# Reshaping a minibinder against a YcfA-like protein

A histidine in a glycine-rich loop marks this site on a bacterial YcfA-like protein. Around it lie strands bearing aromatic and aliphatic side chains, and a helix that carries positive charge. The binder is an 89-residue minibinder. Every structure and binding effect described here is computed, not measured.

Target sequence: MAKLVPIAWHDLVEMLRKFGFDGPYTGGKHPYMIKGDLVLTIPNPHRKEISVDLLTRILKQAGITREEWLKKDK

Starting binder: MSKLERIANKILADFEKALRESGEPEEQVTLNFFDKPETQEEMAEVLSFDAEKLSDEELNVYNRLMLPYHRYLMGRKELEMRKQGIPFQ

Predicted complex (target, then binder):
């Protein structure tokens, strides 16, 4: 079974755009993206890499299943 | 309930009340609401939290609050550009 792996912050942003998110935007401490009425905070852009734990949380809040994500991550 | 959740939920409830009670367009209600000094102070506190350290529940309410706040920021940006004669896209 394929597993989630860490992803570079910019690659995460590009993947989220494929899922229909706009942005990123700034207006506070953390960048965020928007799809319709859903706001998704993407923390820690200066670290450059998003851990599996953080990615899991982001996908849960975005309503994206692990299966959907892994299909597009190809 | 965490401090972040208490403050963010209060702001959201106050905003929803302002929307219900006003006869003004939502854009104007949003500008008036978030321009208030006390709301600015509450937002500053919410925005100071490290999103990496927030629970899933805290992130959920933080994200819900960020929607009207984003619309406020865009509305403020548009107003400032109009005052300077700069077209806003």
């Amino acid at each position: 079974m394929a597993k989630l792996v860490p992803i570079a912050w910019h690659d995460l942003v590009e993947m989220l755009r494929k899922f229909g998110f706009d942005g990123p935007y700034t207006g506070g401490k953390h960048p965020y993206m928007i799809k319709g009425d859903l706001v998704l905070t993407i923390p820690n852009p200066h670290r450059k890499e998003i851990s599996v734990d953080l990615l899991t949380r982001i996908l849960k809040q975005a309503g994206i299943t692990r299966e959907e994500w892994l299909k597009k991550d190809k | 309930m965490s401090k972040l959740e208490r403050i963010a939920n209060k702001i959201l409830a106050d905003f929803e009340k302002a929307l219900r009670e006003s006869g003004e367009p939502e854009e104007q209600v949003t500008l008036n609401f978030f321009d208030k000094p006390e709301t600015q102070e509450e937002m500053a506190e919410v925005l100071s939290f490290d999103a990496e350290k927030l629970s899933d529940e805290e992130l959920n309410v933080y994200n819900r609050l960020m929607l009207p706040y984003h619309r406020y920021l865009m509305g403020r940006k548009e107003l400032e550009m109009r005052k300077q004669g700069i077209p806003f896209q």

Each trial makes one or more swaps in the running best and is compared with it. Swapped residues always belong to the binder, and the residues they touch belong to the target.

## Trial 1: S55A, N60D, L67M and L73Y

Binder Leu67 rests against target Asp37 and Val39. Ser55 only grazes Arg57, as Asn60 does Gln61, and Leu73 brushes Gly27 and Tyr32. Do these swaps strengthen, weaken or preserve binding?

Prediction: They weaken it, by this estimate, so the starting design stays. Met67 keeps the leucine's partners, Ala55 and Asp60 remain peripheral, and Tyr73 has no lasting contact. These small differences do not explain the loss.

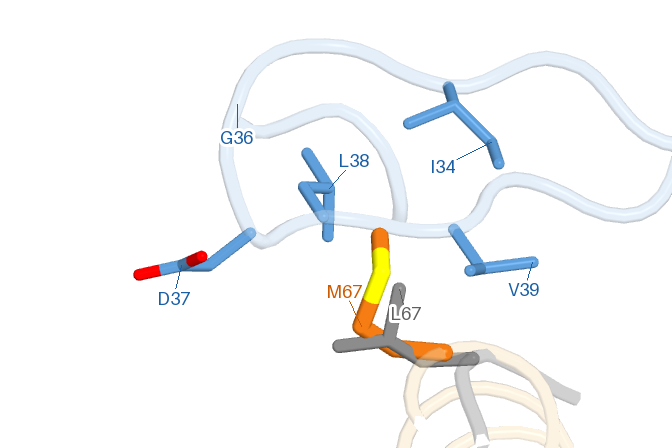
L67M near target Asp37 and Val39, with the old side chain gray, the new one orange and target residues blue. Dashes in these pictures mark polar contacts in a single prediction; some don't hold up in repeat predictions, and the text doesn't count them.

## Trial 2: S55N, L59N, N63D and Y69H

Binder Asn63 lies against target Val39 and hydrogen-bonds to its backbone and to Thr41. Leu59 leans on Gln61, while Ser55 and Tyr69 skim Arg57 and Gly27, respectively. What is the expected affinity change?

Prediction: A large decrease. The variant cannot be placed reliably on the target. Aspartate lacks asparagine's hydrogen-bond donor, which may matter beside the Val39 backbone, but the other swaps could share the blame.

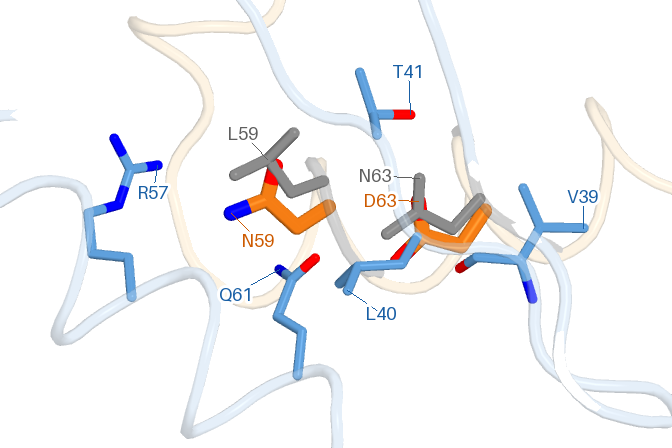
N63D and L59N, laid onto the earlier design's pose, near target Val39, Thr41 and Gln61.

## Trial 3: H70W

Binder His70 nestles among target Tyr25, Tyr32 and Ile34, and hydrogen-bonds to Tyr32. In the model, does H70W tighten or loosen the complex?

Prediction: It loosens the complex greatly. Tryptophan touches the same residues but loses the hydrogen bond, suggesting that a larger ring cannot make up for a well-placed polar atom.

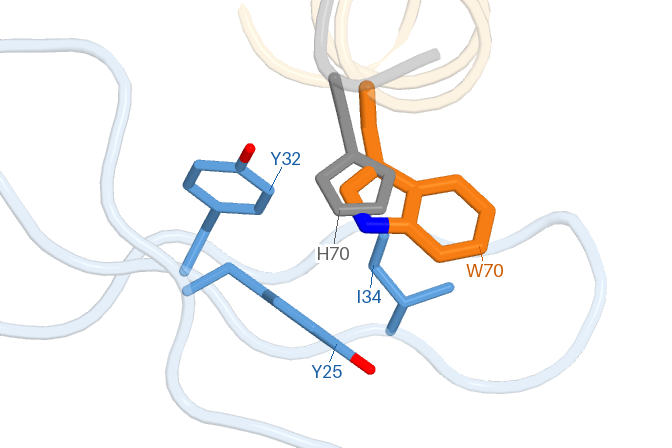
H70W beside target Tyr25, Tyr32 and Ile34.

## Trial 4: L54Y, N60Q, Y62K and L67A

The backbone of binder Leu54 hydrogen-bonds to target Arg57, and Leu67 covers Asp37 and Val39. Asn60 lightly touches Gln61, as Tyr62 does Thr41. Is predicted binding diminished in this variant?

Prediction: Yes, diminished. Tyr54 keeps the backbone bond, Gln60 and Lys62 make only glancing contacts, and Ala67 scarcely reaches its partners. Binder Leu47 gains a backbone bond to target Lys29, while binder Ser48 and Glu52 lose theirs to Lys29 and Arg57. Thinner packing at position 67 is one plausible cause.

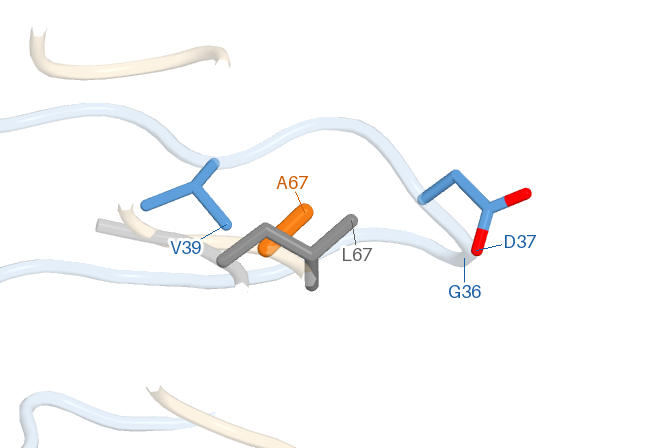
L67A beside target Gly36, Asp37 and Val39.

## Trial 5: H70F

Binder His70 offers target Tyr32 a ring to lie against and a hydrogen bond. Does H70F make this a weaker binder in the model?

Prediction: Yes, far weaker. No dependable bound arrangement emerges. Phenylalanine is aromatic but has no ring nitrogen, so histidine's polarity, its compactness or both probably matter.

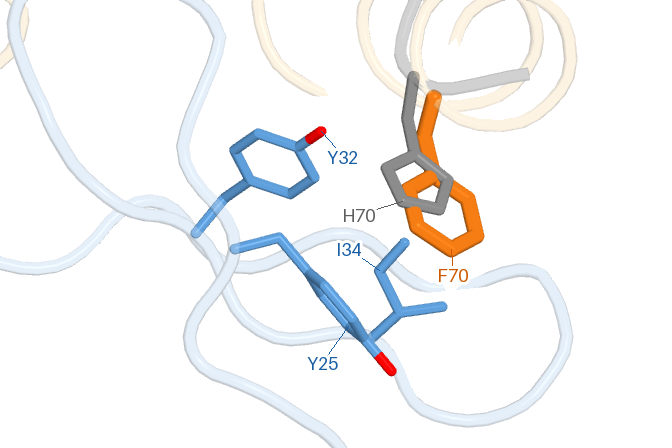
H70F with target Tyr25, Tyr32 and Ile34.

## Trial 6: A51L

Ala51, in a binder loop, touches target His30 and hydrogen-bonds to it through the backbone. What is the best estimate: does A51L strengthen, weaken or preserve binding?

Prediction: It strengthens binding, and A51L enters the running best. Leucine reaches target Thr41 as well as His30, and binder Asn60 gains a backbone hydrogen bond to target Gln61. The longer nonpolar side chain likely fills space that alanine leaves open.

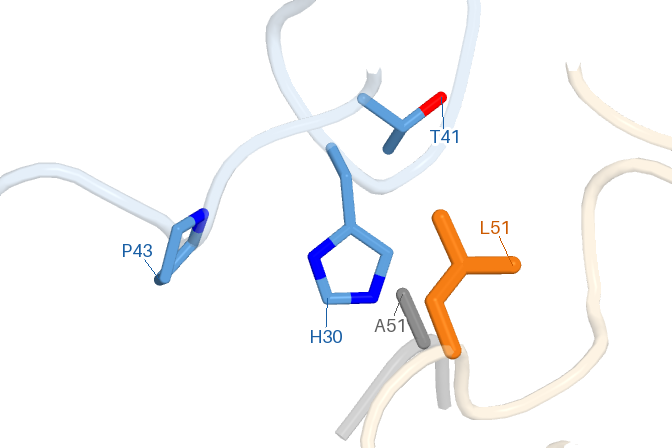
A51L near target His30, Thr41 and Pro43.

## Trial 7: L51F, L67K, H70M and R71Y

Binder Leu51 sits against target His30 and Thr41, Leu67 against Asp37 and Val39, and His70 against Tyr25, Tyr32 and Ile34. Arg71 forms a salt bridge with Asp37. How is affinity expected to change?

Prediction: It falls steeply. The model finds no trustworthy placement. The swaps remove the histidine ring and the arginine's charge while altering the nonpolar packing, so no single cause stands out.

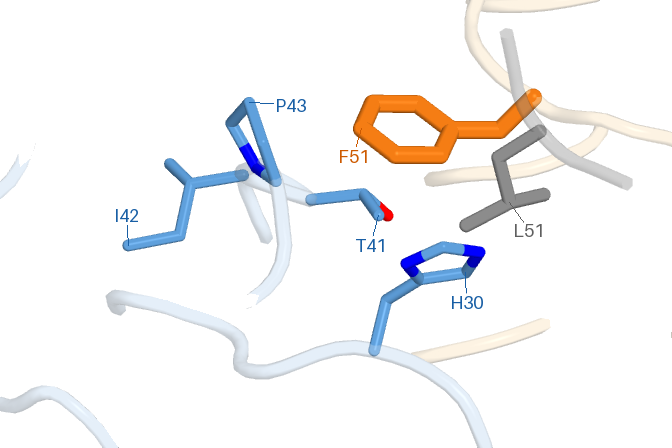
L51F with target His30, Thr41, Ile42 and Pro43.

## Trial 8: I86L

Ile86, in a loop near the binder's end, has no lasting contact with the target. Does I86L tighten or loosen the modelled complex?

Prediction: Neither to speak of, and the swap is not kept. Leucine also stays clear of the target, which probably accounts for the tie. Binder Ser48 loses its backbone bond to target Lys29 at no evident cost.

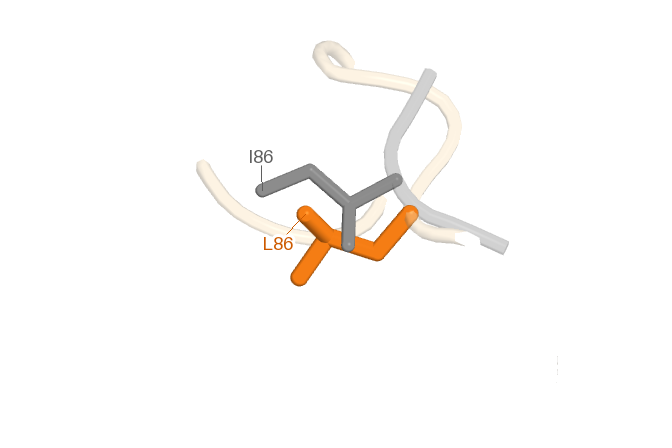
I86L, with no target residue near enough to draw.

## Trial 9: L47N, E52V, N63L and L67P

Binder Leu47 lies on target Gly28, and Glu52 makes a salt bridge with Arg47 and a backbone bond to Arg57. Asn63 hydrogen-bonds to Val39 and Thr41, and Leu67 meets Asp37 and Val39. Is computed binding diminished?

Prediction: Yes, severely. The binder's position becomes uncertain. Leucine cannot reproduce asparagine's side-chain hydrogen bonds, and proline may distort the binder's main contact helix, though neither effect is isolated here.

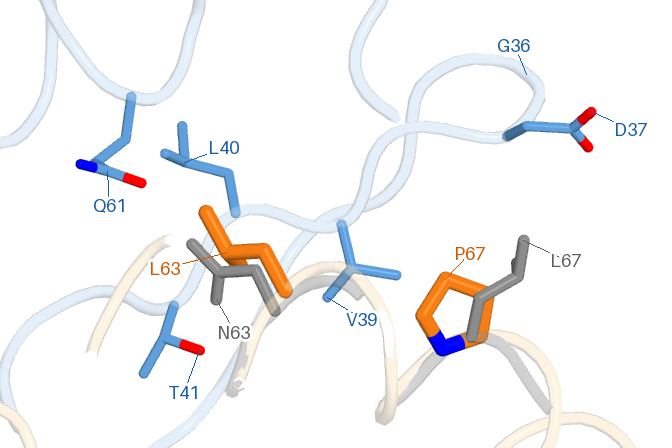
N63L and L67P, laid onto the earlier design's pose, near target Asp37, Val39 and Thr41.

## Trial 10: V29T, K36S, F49Y and Q84L

Binder Phe49, in a loop, brushes target Lys29 and His30. The binder's Val29, Lys36 and Gln84 have no persistent partners on the target. Do these swaps make a weaker binder in the model?

Prediction: No, a stronger one, and all four join the running best. Tyr49 touches the same residues just as lightly, and the others remain off the interface. The contacts do not explain the gain, and no one swap can claim it.

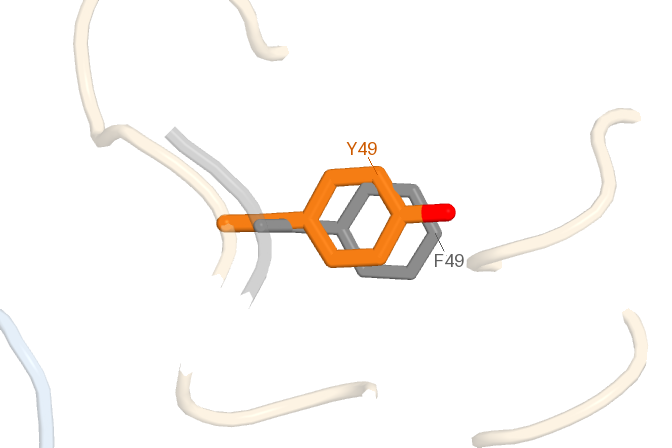
F49Y, with no target residue close enough to appear.

## Trial 11: H70Y

Binder His70 still contacts target Tyr25 and Ile34 and hydrogen-bonds to Tyr32. Is H70Y estimated to strengthen, weaken or preserve binding?

Prediction: It weakens binding sharply. Tyrosine lies against Tyr32 alone, without the hydrogen bond. Since tryptophan and phenylalanine also fare badly, the site appears to need histidine's particular size and nitrogen placement.

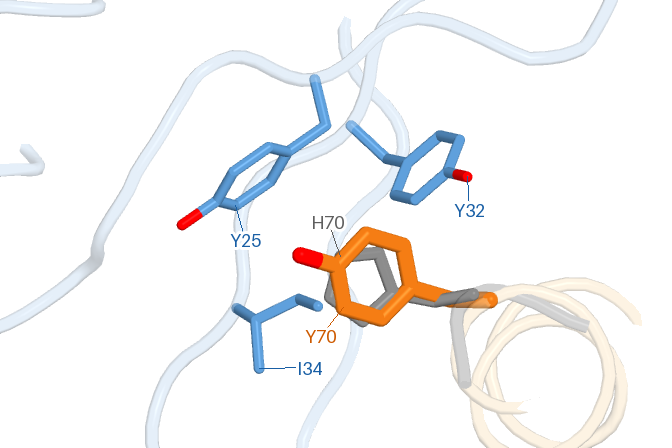
H70Y next to target Tyr25, Tyr32 and Ile34.

## Trial 12: D56R

Binder Asp56 faces the target's helix, forming salt bridges with Arg57 and Lys60 and a backbone hydrogen bond to Gln61. What affinity change is expected from D56R?

Prediction: A large decrease. Arginine merely grazes Gln61, and binder Asn63 loses its bond to the backbone of target Thr41. Reversing the charge probably turns attraction into repulsion.

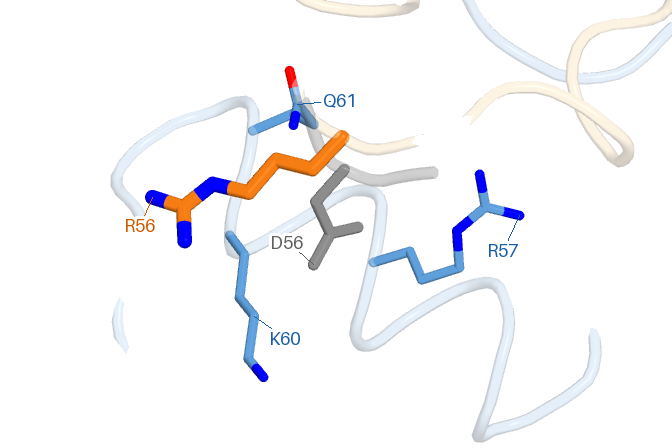
D56R near target Arg57, Lys60 and Gln61.

## Trial 13: D50S, Y62F, L67Y and R71E

Binder Asp50 skims target Lys29 and His30, Tyr62 rests on Thr41, Leu67 covers Asp37 and Val39, and Arg71 pairs with the charge of Asp37. Does the modelled complex tighten or loosen?

Prediction: It loosens greatly. Ser50 gains a hydrogen bond to target Lys29, and Phe62 and Tyr67 keep their predecessors' partners. However, Glu71 loses touch with the target, and binder Glu52 leaves target Leu54. Replacing the salt bridge to Asp37 with a like charge is a likely contributor.

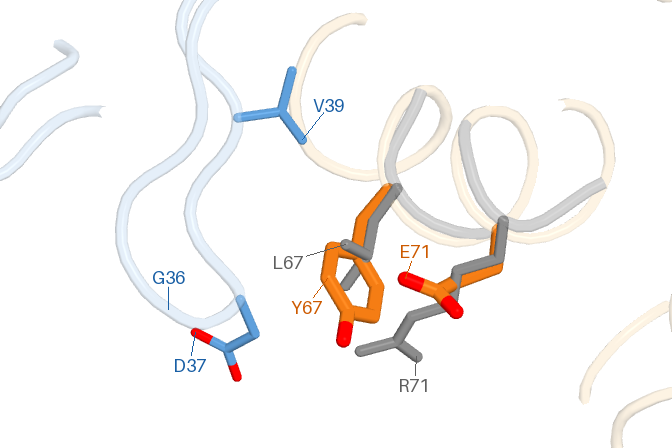
L67Y and R71E beside target Gly36, Asp37 and Val39.

## Trial 14: L51A

In the running best, binder Leu51 spans target His30, Thr41, Ile42 and Pro43. Is predicted binding diminished by a return to alanine?

Prediction: Yes, diminished. Alanine holds on to His30 only. Binder Asp50 and Glu52 pick up contacts with His30, and Glu52 leaves target Leu54. The reversal supports the idea that leucine's reach is what helps.

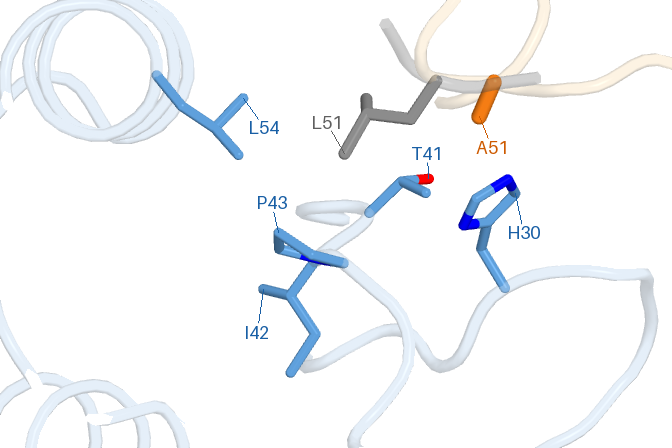
L51A near target His30, Thr41, Ile42 and Pro43.

## Trial 15: D56E

The short acidic side chain of binder Asp56 bridges target Arg57 and Lys60. Does D56E make this a weaker binder by computation?

Prediction: Yes, weaker. Glutamate lies along Lys60, keeping that salt bridge and the backbone bond to Gln61, but lets go of Arg57. With the charge unchanged, the extra length seems to be the problem.

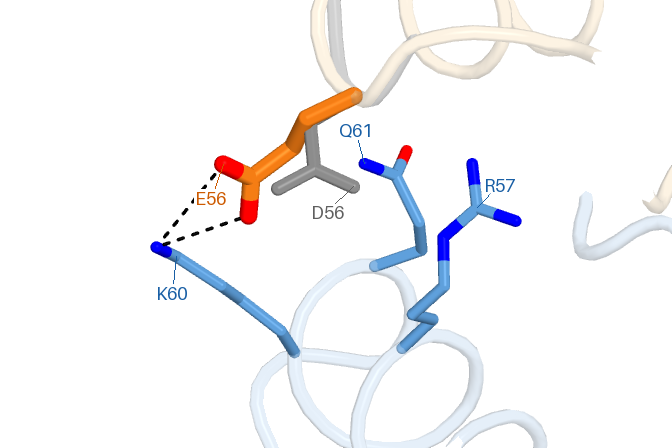
D56E beside target Arg57, Lys60 and Gln61.

## Trial 16: L51T, E52L, L67W and R71K

Binder Leu51 covers target His30 and Thr41 through Pro43, and Glu52 leans on target Leu54. Leu67 meets Asp37 and Val39, while Arg71 forms its salt bridge with Asp37. Do these swaps strengthen, weaken or preserve binding?

Prediction: They weaken it greatly, by this estimate. Leu52 adds contacts with His30 and Arg57, and Trp67 reaches Ile34, but Thr51 gives up Ile42 and Pro43, and Lys71 finds no stable partner. Binder Asp56 and Asn63 also lose bonds to target Gln61 and the Thr41 backbone, respectively. The added contacts apparently cannot offset these losses.

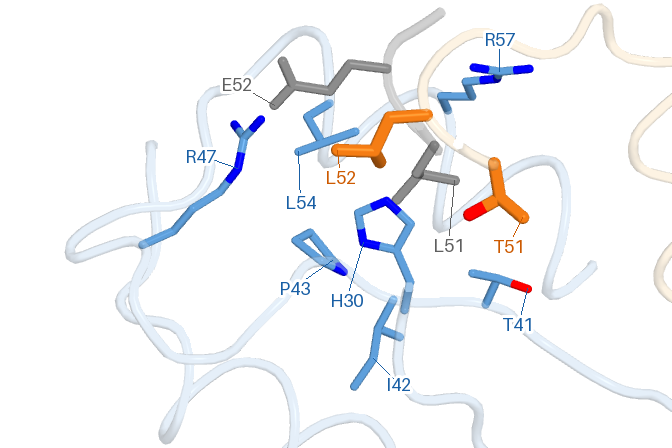
L51T and E52L near target His30, Thr41, Pro43, Leu54 and Arg57.

## Trial 17: L54M

Binder Leu54, in the loop before the main contact helix, hydrogen-bonds through its backbone to target Arg57. What is the expected affinity change for L54M?

Prediction: An increase, and the swap joins the running best. Methionine keeps the backbone bond, while binder Leu51 no longer rests on target Thr41. Nothing in these contacts accounts for the improvement.

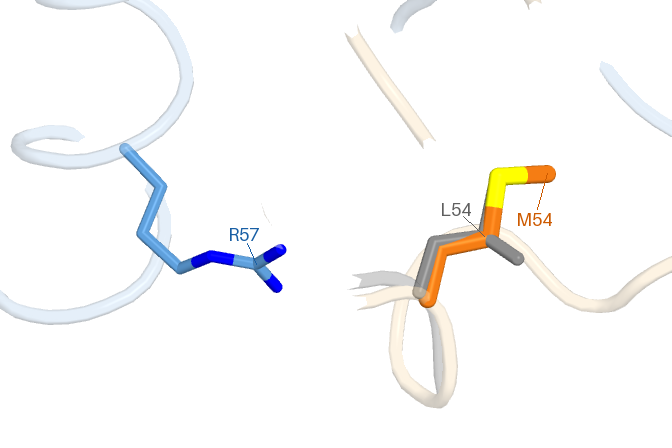
L54M beside target Arg57.

## The resulting design

The overall best carries V29T, K36S, F49Y, A51L, L54M and Q84L. It is predicted to bind far better than the starting design, and its interface is modelled with confidence.

Final sequence: MSKLERIANKILADFEKALRESGEPEEQTTLNFFDSPETQEEMAEVLSYDLEKMSDEELNVYNRLMLPYHRYLMGRKELEMRKLGIPFQ

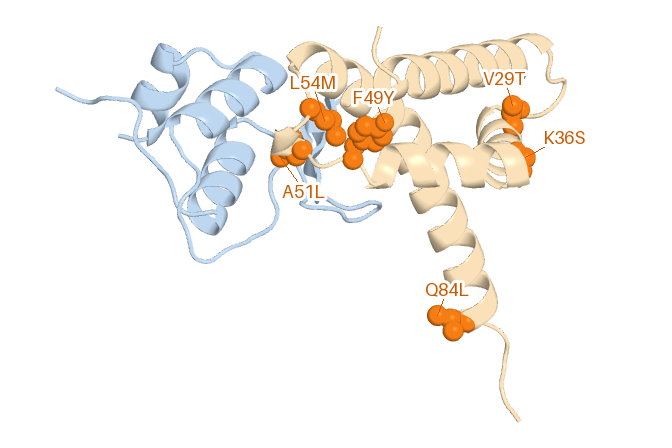
The whole final complex, with the target pale blue, the binder pale orange and side chains that differ from the start as orange spheres.

## What does this target want from a binder?

The predictions favor a binder helix with precisely placed polar side chains. Histidine suits position 70, where it fits against target Tyr25, Tyr32 and Ile34 and hydrogen-bonds to Tyr32. Aspartate suits position 56, with the charge and length to engage target Arg57 and Lys60 together. Binder Asn63, bonded to target Val39 and Thr41, and binder Arg71, paired with target Asp37, also look worth keeping, though that evidence comes from combined swaps. Binder Leu59, Tyr62, Met66 and Leu67 supply the packing between them.

Ahead of that helix, binder Leu47 lies on the target's glycine-rich loop. The predictions prefer leucine to alanine at position 51, where it reaches target His30, Ile42 and Pro43. They also prefer methionine to leucine at binder position 54, for reasons the contacts leave open.

They argue against larger aromatic rings at position 70, a positive charge or longer acid at 56, and a return to alanine at 51. More tentatively, they discourage trading the polar contacts at 63 and 71 for extra nonpolar surface.